Client: A histidine stands out at this site: it belongs to the heme-attachment motif of the target, cytochrome c from a Xanthomonadales bacterium. The binder is an antibody Fv.

The target sequence is: MPLISPFRLRAQRLGLVAALLLASTSLAAQSVRPDQAIEYRQSVYQVILWNFQPLGAMARGRIPFDRTTFRRHAQRLANLSGHLLEGFPEGSDSGAETAAKAEIWENWADFESKMNDFRKASRELAVASRTEDFEALKTRFGAVGGTCKACHDSYKID

The starting design is: VH: EVKLVESGGGLVKPGGSLKLSCAASGFTSKDYLMSWVRQTADKRLEWVASILGDKYAYYSGSVKGRFTISRDIARNILYLQMSSLRSEDTAMYYCARLPFLGSPDSHWGQGTLVTVSS VL: DVVVTQTPLSLPVSLGDQASISCRSSEVLDIFDFFSSYEWYLQKPGQSPKLLIYKVSDRAPGVPDRFSGSGSGTDFTLKISRVEAEDLGVYYCFDSNLFSPKFGGGTKLEIK

The two are predicted to dock like this:
């Protein structure tokens, strides 16, 4: 169709720009409130804890080691470990009751690094759970615990 | 056979520094929690520091900020760098593989004596 | 801070006596309690400490059955049913928490 008028082409450009501006305002209108972000990250921590506890119980010998059960919880922990950072948007140091320190947002690069350590240790535990012996799995579970401790020491209110 | 051999102990003045070494053999030490434990003349045992893997280090409150635990994975050697030494740091220093998450592991070296006095 | 209190500090016995040593680790309401376990050691003169009991009640390999461990919560007991001369030395309890391990102050088991 070689007969597109300059007016029609100009109208198409204005429509595209208006659509992009509307998409931008829709994204801004969907931004997370601080209280919602706090609830989100606290809920993710509860599911993490739900899966962390059986791993710990097996690791310290309070219940028998079962590889199938251990693998299942380790895999869930690895998957959940990737869902925490988005729960810490700027401004979510307040807006509801939270144990998170304001230093998180002042030291974001370090906080993100510690969170990535947790993700890596959790993934390595999940991979190891397929074949490694129980004593090696204890060591890897200890490494996951170490990442939790390092972050909590710096960024969690007691 | 698991074997741990400490070295580097000696006499040092307060405020001085000393580096202890522990040569491990019979196992790959990076796969285990490795620790330094000290025993004072009154026979008290005090945990000093531990390392898990190549970067997770933990310290007793009495040495935190003054001591650094580290390792050379390729050579299977554990280190304790001690700084700002005090008279109360005087002890026999043991390298140990301690029980961890209910394991029956307990392997200790012979110890190396550190004396801090003026 | 975790505190481990061990009693008694000195325990004089006759050979063949029953002996009992108690240990209490202070309670910490912390998720990192998942990494605690409890042990007993014996140290004889000129030797490094030797593991007797791990996981509160399990005997380490080669430890005679006259040694028994028990405990509930943060309270732990070592019992020796019939003390022999080779049992003399200093006993230590140990909270083997990954982040804040602590030894008890020791109990010297000695002849009256």
């Amino acid at each position: 169709m070689p007969l597109i008028s300059p007016f029609r082409l100009r109208a198409q450009r204005l429509g595209l720009v208006a659509a992009l501006l509307l998409a931008s305002t829709s994204l801004a209108a969907q931004s997370v409130r601080p209280d919602q972000a706090i609830e989100y990250r606290q809920s993710v921590y509860q599911v993490i804890l739900w899966n962390f506890q059986p791993l710990g119980a097996m690791a310290r010998g309070r219940i028998p080691f079962d590889r199938t059960t251990f693998r299942r919880h380790a895999q869930r922990l690895a998957n959940l470990s990737g869902h925490l950072l988005e729960g810490f948007p700027e401004g979510s140091d307040s807006g509801a009751e939270t144990a998170a320190k304001a230093e998180i947002w002042e030291n974001w690069a370090d906080f993100e690094s510690k969170m990535n350590d947790f993700r890596k240790a959790s993934r390595e535990l999940a991979v190891a759970s397929r074949t490694e012996d129980f004593e090696a799995l204890k060591t890897r579970f200890g490494a996951v615990g170490g990442t939790c401790k390092a972050c909590h020491d710096s960024y969690k209110i007691d | 056979e698991v074997k741990l051999v400490e070295s580097g102990g000696g006499l040092v003045k307060p405020g001085g520094s000393l580096k202890l070494s522990c040569a491990a053999s019979g196992f790959t030490s990076k796969d285990y929690l490795m620790s330094w434990v000290r025993q004072t003349a009154d026979k008290r045992l005090e945990w000093v520091a531990s390392i898990l893997g190549d970067k997770y280090a933990y310290y007793s409150g009495s040495v935190k900020g003054r001591f650094t635990i580290s390792r050379d994975i390729a050579r299977n050697i554990l280190y304790l760098q001690m700084s700002s030494l005090r008279s109360e740091d005087t002890a026999m220093y043991y390298c140990a593989r301690l029980p961890f998450l209910g394991s029956p592991d307990s392997h200790w070296g012979q110890g190396t004596l550190v004396t801090v006095s003026s | 801070d975790v505190v481990v209190t061990q009693t008694p500090l000195s325990l004089p016995v006759s050979l063949g006596d029953q002996a009992s040593i108690s240990c209490r680790s202070s309670e910490v309401l912390d998720i990192f309690d998942f990494f605690s376990s409890y042990e007993w050691y014996l140290q004889k003169p000129g030797q490094s400490p030797k593991l007797l009991i791990y996981k509160v009640s399990d005997r380490a390999p080669g430890v005679p059955d006259r040694f028994s461990g028990s405990g509930s919560g943060t309270d732990f007991t070592l019992k020796i049913s019939r003390v022999e001369a080779e049992d003399l030395g200093v006993y230590y309890c140990f909270d083997s928490n990954l982040f804040s391990p602590k030894f008890g102050g020791g109990t010297k088991l000695e002849i009256k």

Consultant: Every structure and every effect on binding here is computed, not measured. HC and LC mark the antibody's heavy and light chains, each numbered sequentially, and unmarked residues, such as that histidine, H152, are the target's. Each mutant is compared with the template, the best design so far, and its swaps are kept only if it ranks higher.

Client: What does LC F34->L do? This CDR-L1 phenylalanine lies against target F52, Q53 and R60.

Consultant: Predicted binding is improved, and the mutant becomes the template. Leucine keeps F52 and R60 and trades Q53 for F141, while LC I31 gains F52. The smaller side chain may settle more easily among those aromatic rings.

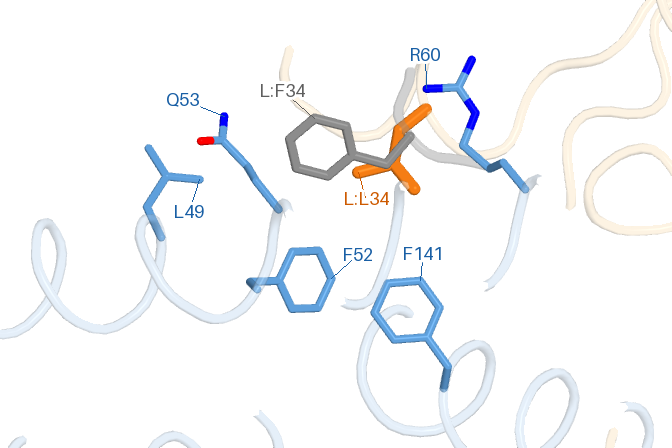
LC F34->L near target F52, Q53, R60 and F141, with the old side chain gray, the new one orange and target residues blue. These views use one predicted model apiece and draw its polar contacts as dashes; the text goes by what most predictions agree on, which may be fewer bonds.

Client: And HC Y58->W/LC F32->N? The tyrosine grazes G142 and G146, and the phenylalanine covers C148, K149 and H152.

Consultant: It ranks far lower. Tryptophan reaches K149, but asparagine makes no stable contact, and HC D31 loses its backbone hydrogen bond to T139. Uncovering the histidine patch is a plausible cost, though either swap could contribute.

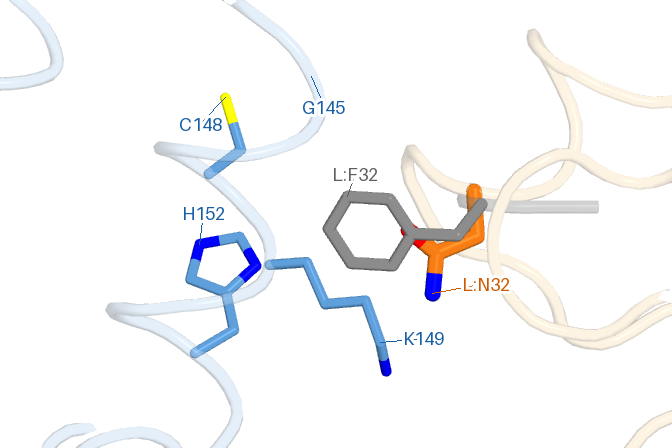
LC F32->N beside target C148, K149 and H152.

Client: How about HC F100->N/LC F35->L? The first ring, in CDR-H3, rests on K138, and the second, in CDR-L1, on F141 and G145.

Consultant: Predicted binding is sharply reduced. No reliable bound arrangement emerges, so there are no new contacts to read. One or both rings may be needed to seat the antibody.

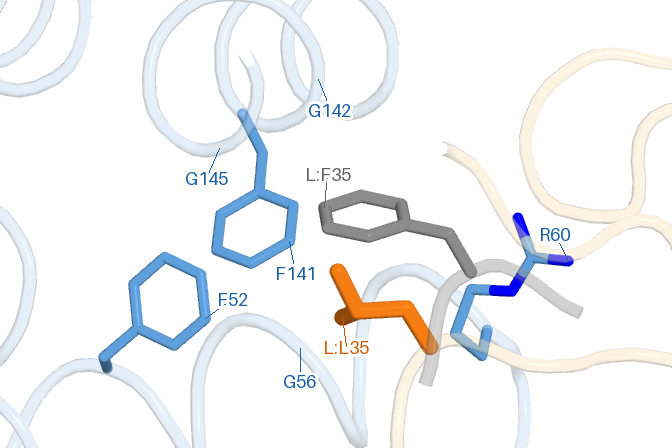
LC F35->L with target F52, F141, G142 and G145.

Client: In HC Y32->H/LC D33->S, the CDR-H1 tyrosine only brushes T139, and the CDR-L1 aspartate has no consistent partner in the template. What happens?

Consultant: This one ranks higher, so both swaps are kept. Histidine has no lasting contact, serine skims R60, and HC F100 gains T139. These small shifts don't clearly explain the gain.

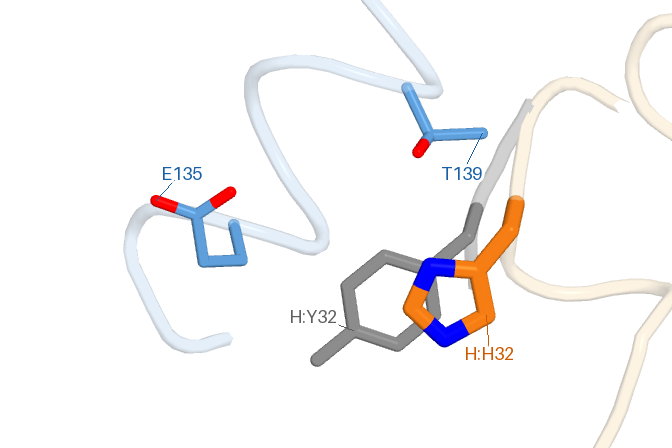
HC Y32->H near target E135 and T139.

Client: What about HC L101->Y? That CDR-H3 leucine touches A59, R60 and K138, with a backbone hydrogen bond to K138.

Consultant: Predicted binding is essentially unchanged, and the template stays. Tyrosine keeps those neighbors, adds F141, and hydrogen-bonds to the backbone of K138 and G142. Losses elsewhere may cancel the benefit: HC D31 and HC F100 give up contacts with T139, and HC L52 with G142.

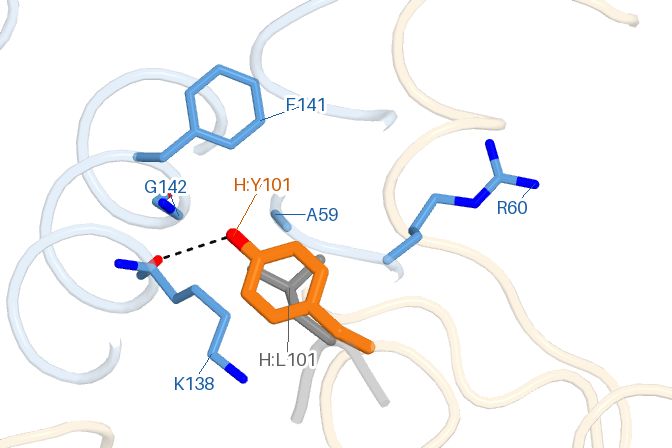
HC L101->Y among target A59, R60, K138, F141 and G142.

Client: Take HC S103->G/LC F99->I. The serine lightly touches E135 and K138, and the CDR-L3 phenylalanine lies over G145, G146 and K149.

Consultant: That mutant ranks much lower. The new glycine just grazes K138, and isoleucine keeps G145 and K149 but misses G146. Glycines leave a helix face open, so a flat ring probably covers it better than a branched chain. Added flexibility in CDR-H3 could also hurt.

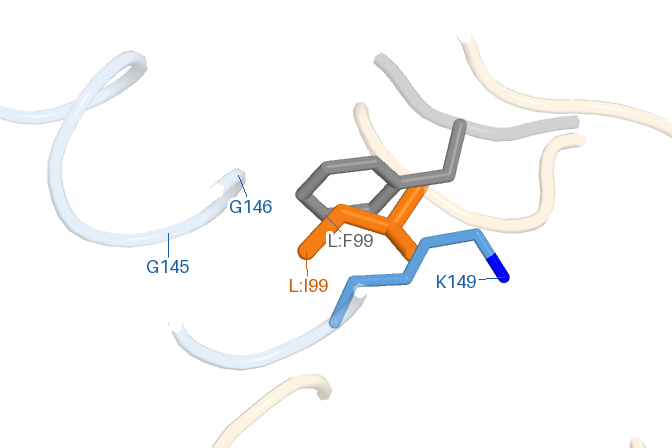
LC F99->I with target G145, G146 and K149.

Client: And HC K55->P/LC F99->Q? The lysine has no firm contact in this template, and the ring again covers G145, G146 and K149.

Consultant: Predicted binding is reduced. Proline meets D117, while glutamine holds only K149, and HC F100 slips off K138 and T139. Leaving the glycines bare may be the cost, although proline could also distort CDR-H2.

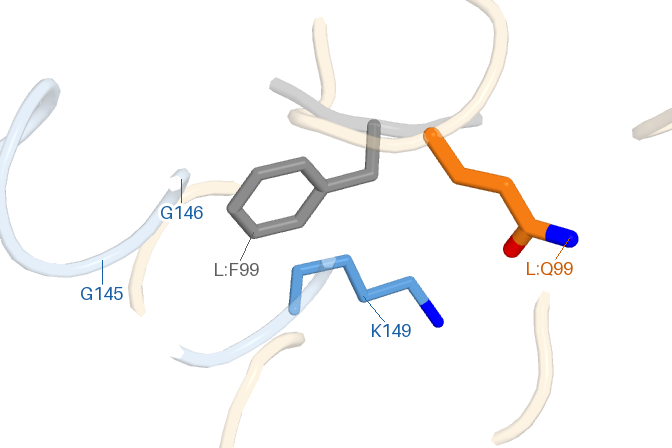
LC F99->Q beside target G145, G146 and K149.

Client: What comes of HC F100->S/LC L98->T? The phenylalanine now touches K138 and T139, and the CDR-L3 leucine sits on G142.

Consultant: It ranks far below the template, and the antibody cannot be placed with confidence. Both swaps replace a hydrophobic side chain with a smaller polar one, which likely removes useful packing, but their shares can't be separated.

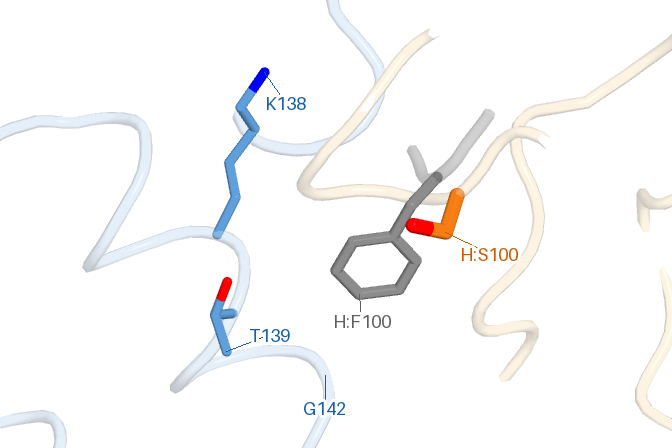
HC F100->S near target K138, T139 and G142.

Client: Consider HC D31->N/HC G102->Q. The CDR-H1 aspartate has a backbone hydrogen bond to T139, and the CDR-H3 glycine has no regular partner.

Consultant: The pair ranks lower. Asparagine keeps the bond and adds A136, and glutamine reaches R60 and K138. However, HC L101 loses R60 and HC F100 loses T139, so the glutamine may be crowding its loop neighbors.

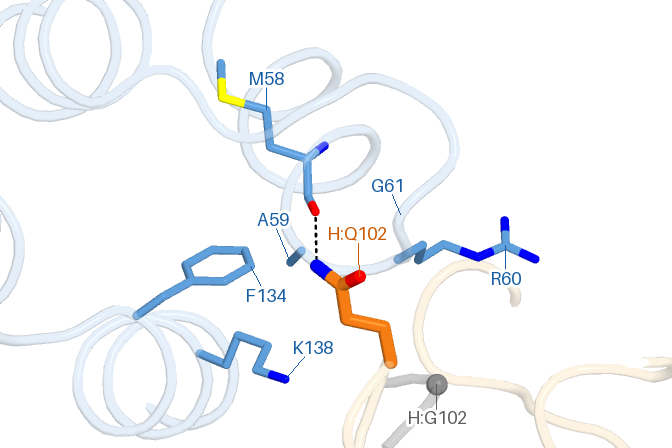
HC G102->Q with target A59, R60 and K138.

Client: In HC G53->L/LC Y38->K, which alters CDR-H2 and CDR-L1, neither original residue consistently touches the target. How does it fare?

Consultant: Predicted binding is improved, and both swaps join the template. Leucine settles against T139 and HC D31 gains A136, although HC F100 loses T139 and HC K30 nears the like-charged R140. The added packing may help, but the new lysine, which has no stable target contact, could act indirectly.

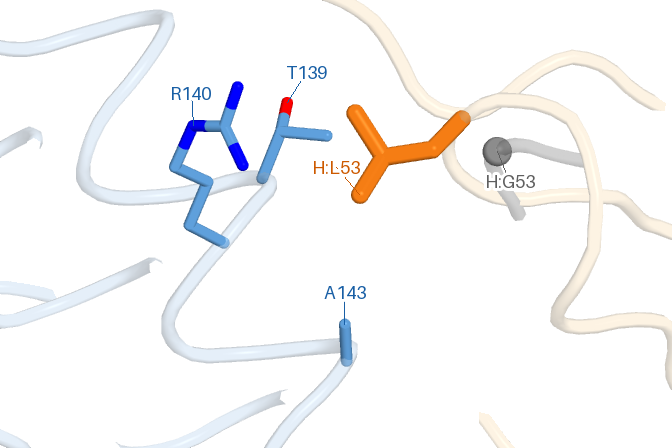
HC G53->L near target T139, R140 and A143.

Client: What does HC L101->N/LC F99->M bring? The leucine lies against A59, R60 and K138, and the phenylalanine still spans G145, G146 and K149.

Consultant: Predicted binding is greatly reduced. Asparagine hydrogen-bonds to the backbone of K138 but gives up the leucine's packing. Methionine leaves G145 and lies along G146, K149 and A150, and LC L34 loses F141. A hydrogen bond probably cannot replace that nonpolar contact, and a flexible chain may cover the glycines less well than a ring.

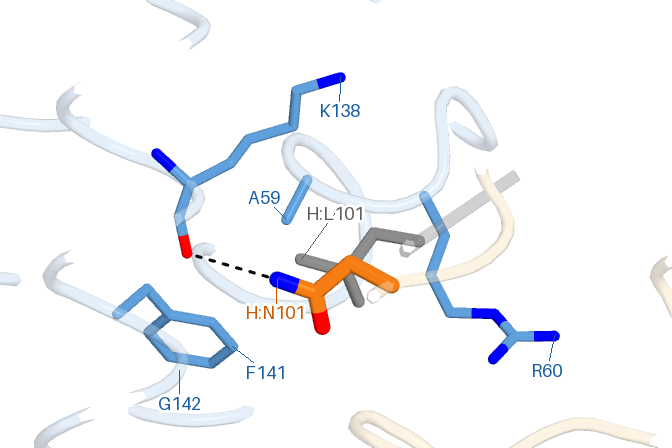
HC L101->N beside target A59, R60 and K138.

Client: LC D30->N/LC S37->E changes two CDR-L1 residues without stable target contacts. What is the result?

Consultant: It ranks about level, so neither swap is kept. Glutamate forms salt bridges with R60 and R62, while asparagine finds no partner. Surface charge pairs may barely repay the cost of shedding water.

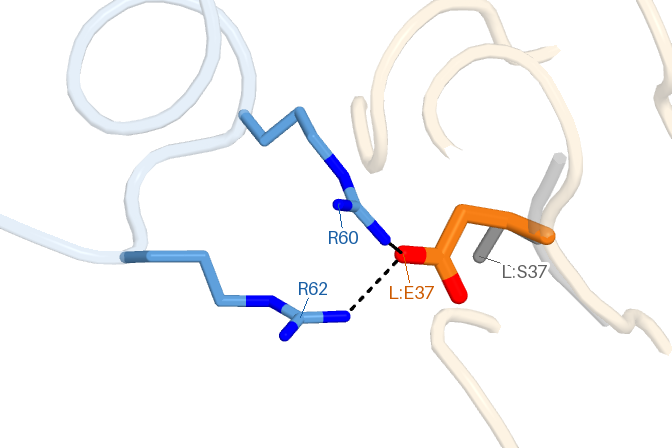
LC S37->E with target R60 and R62.

Client: And HC F100->H/LC L34->F, which restores the starting residue in the light chain? The phenylalanine rests on K138, and the leucine touches F52, R60 and F141, with a backbone hydrogen bond to R60.

Consultant: Predicted binding is about the same, and the template stands. Histidine stays on K138 and hydrogen-bonds to its backbone, so a polar ring seems acceptable there. The restored phenylalanine keeps F52, R60 and the hydrogen bond, and exchanges F141 for Q53, G56 and R62. Since leucine alone ranks higher in the starting design, the swaps may offset each other, or that preference may depend on the surroundings.

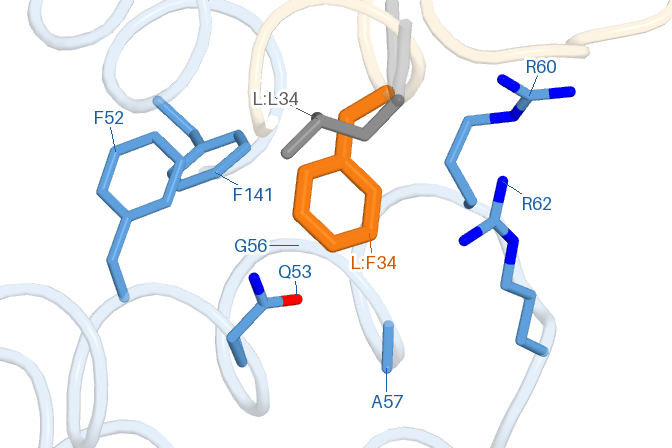
LC L34->F among target F52, Q53, G56, R60, R62 and F141.

Client: How does HC L52->S/LC F35->Q do? The CDR-H2 leucine covers T139 and G142, and the phenylalanine sits among F52, F141, G142 and G145.

Consultant: It ranks far lower, with no trustworthy model of the complex. Polar side chains probably suit this largely nonpolar patch poorly. Both mutants that replace LC F35 end this way, which suggests the ring is an anchor, although each carries a second swap.

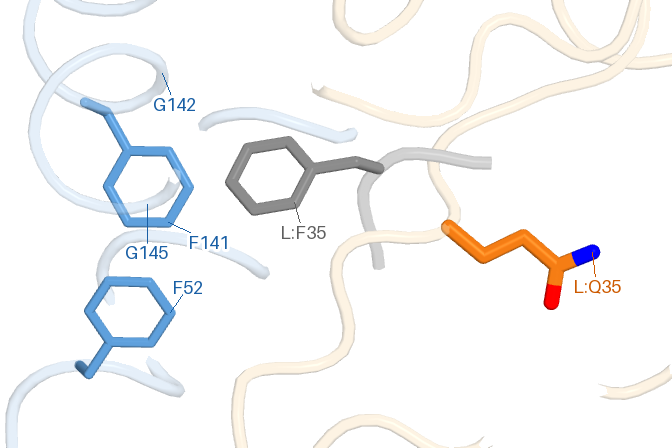
LC F35->Q near target F52, F141, G142 and G145.

Client: What about HC L101->E by itself? The leucine again touches A59, R60 and K138.

Consultant: Predicted binding is reduced. Glutamate keeps A59 and K138, with a backbone hydrogen bond to K138, but loses R60 and forms no salt bridge. Despite its basic neighbors, this position seems to reward packing, which leucine and tyrosine supply, more than opposite charge.

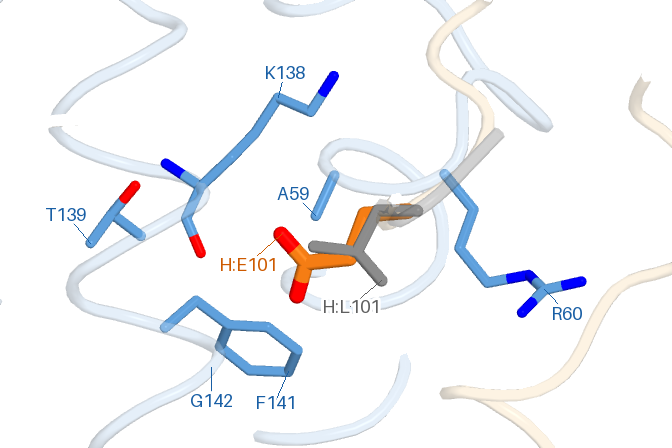
HC L101->E with target A59, R60 and K138.

Client: Which design is best overall?

Consultant: The template carrying HC Y32->H/HC G53->L/LC D33->S/LC F34->L/LC Y38->K. It ranks far higher than the start, and its interface is predicted with confidence.

Its sequence is: VH: EVKLVESGGGLVKPGGSLKLSCAASGFTSKDHLMSWVRQTADKRLEWVASILLDKYAYYSGSVKGRFTISRDIARNILYLQMSSLRSEDTAMYYCARLPFLGSPDSHWGQGTLVTVSS VL: DVVVTQTPLSLPVSLGDQASISCRSSEVLDIFSLFSSKEWYLQKPGQSPKLLIYKVSDRAPGVPDRFSGSGSGTDFTLKISRVEAEDLGVYYCFDSNLFSPKFGGGTKLEIK

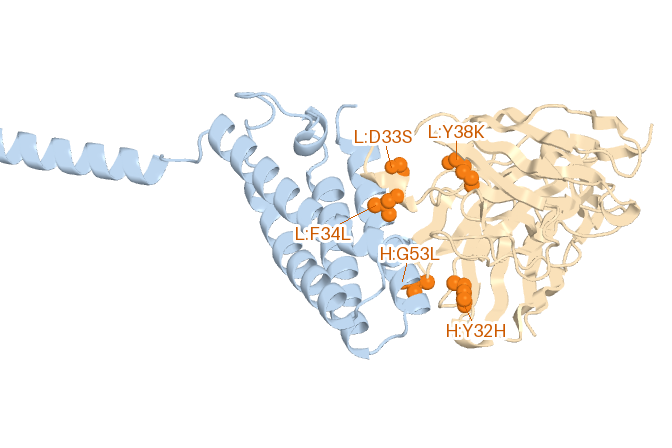
The whole final complex, with the target pale blue, the antibody pale orange and the side chains that differ from the start as orange spheres.

Client: So what does this target want from a binder?

Consultant: The predictions favor nonpolar cover along the helix that carries G142, G145 and G146. Light-chain rings appear central: LC F35 by F52 and F141, LC F99 over G145 and G146, and LC F32 against C148, K149 and H152. The leucines HC L52 and LC L98 flank G142, and HC L53 extends the cover at T139. Those readings come from paired swaps, so each position's share is uncertain.

Single swaps favor leucine at LC 34 and a sizable uncharged side chain, leucine or tyrosine, at HC 101 between R60 and K138. HC 100 seems to need a ring against K138, either phenylalanine or histidine. The predictions argue against replacing the central rings with aliphatic or small polar side chains, against an acid at HC 101, and possibly against bulk at HC 102. Added salt bridges to R60 and R62 bring no predicted gain.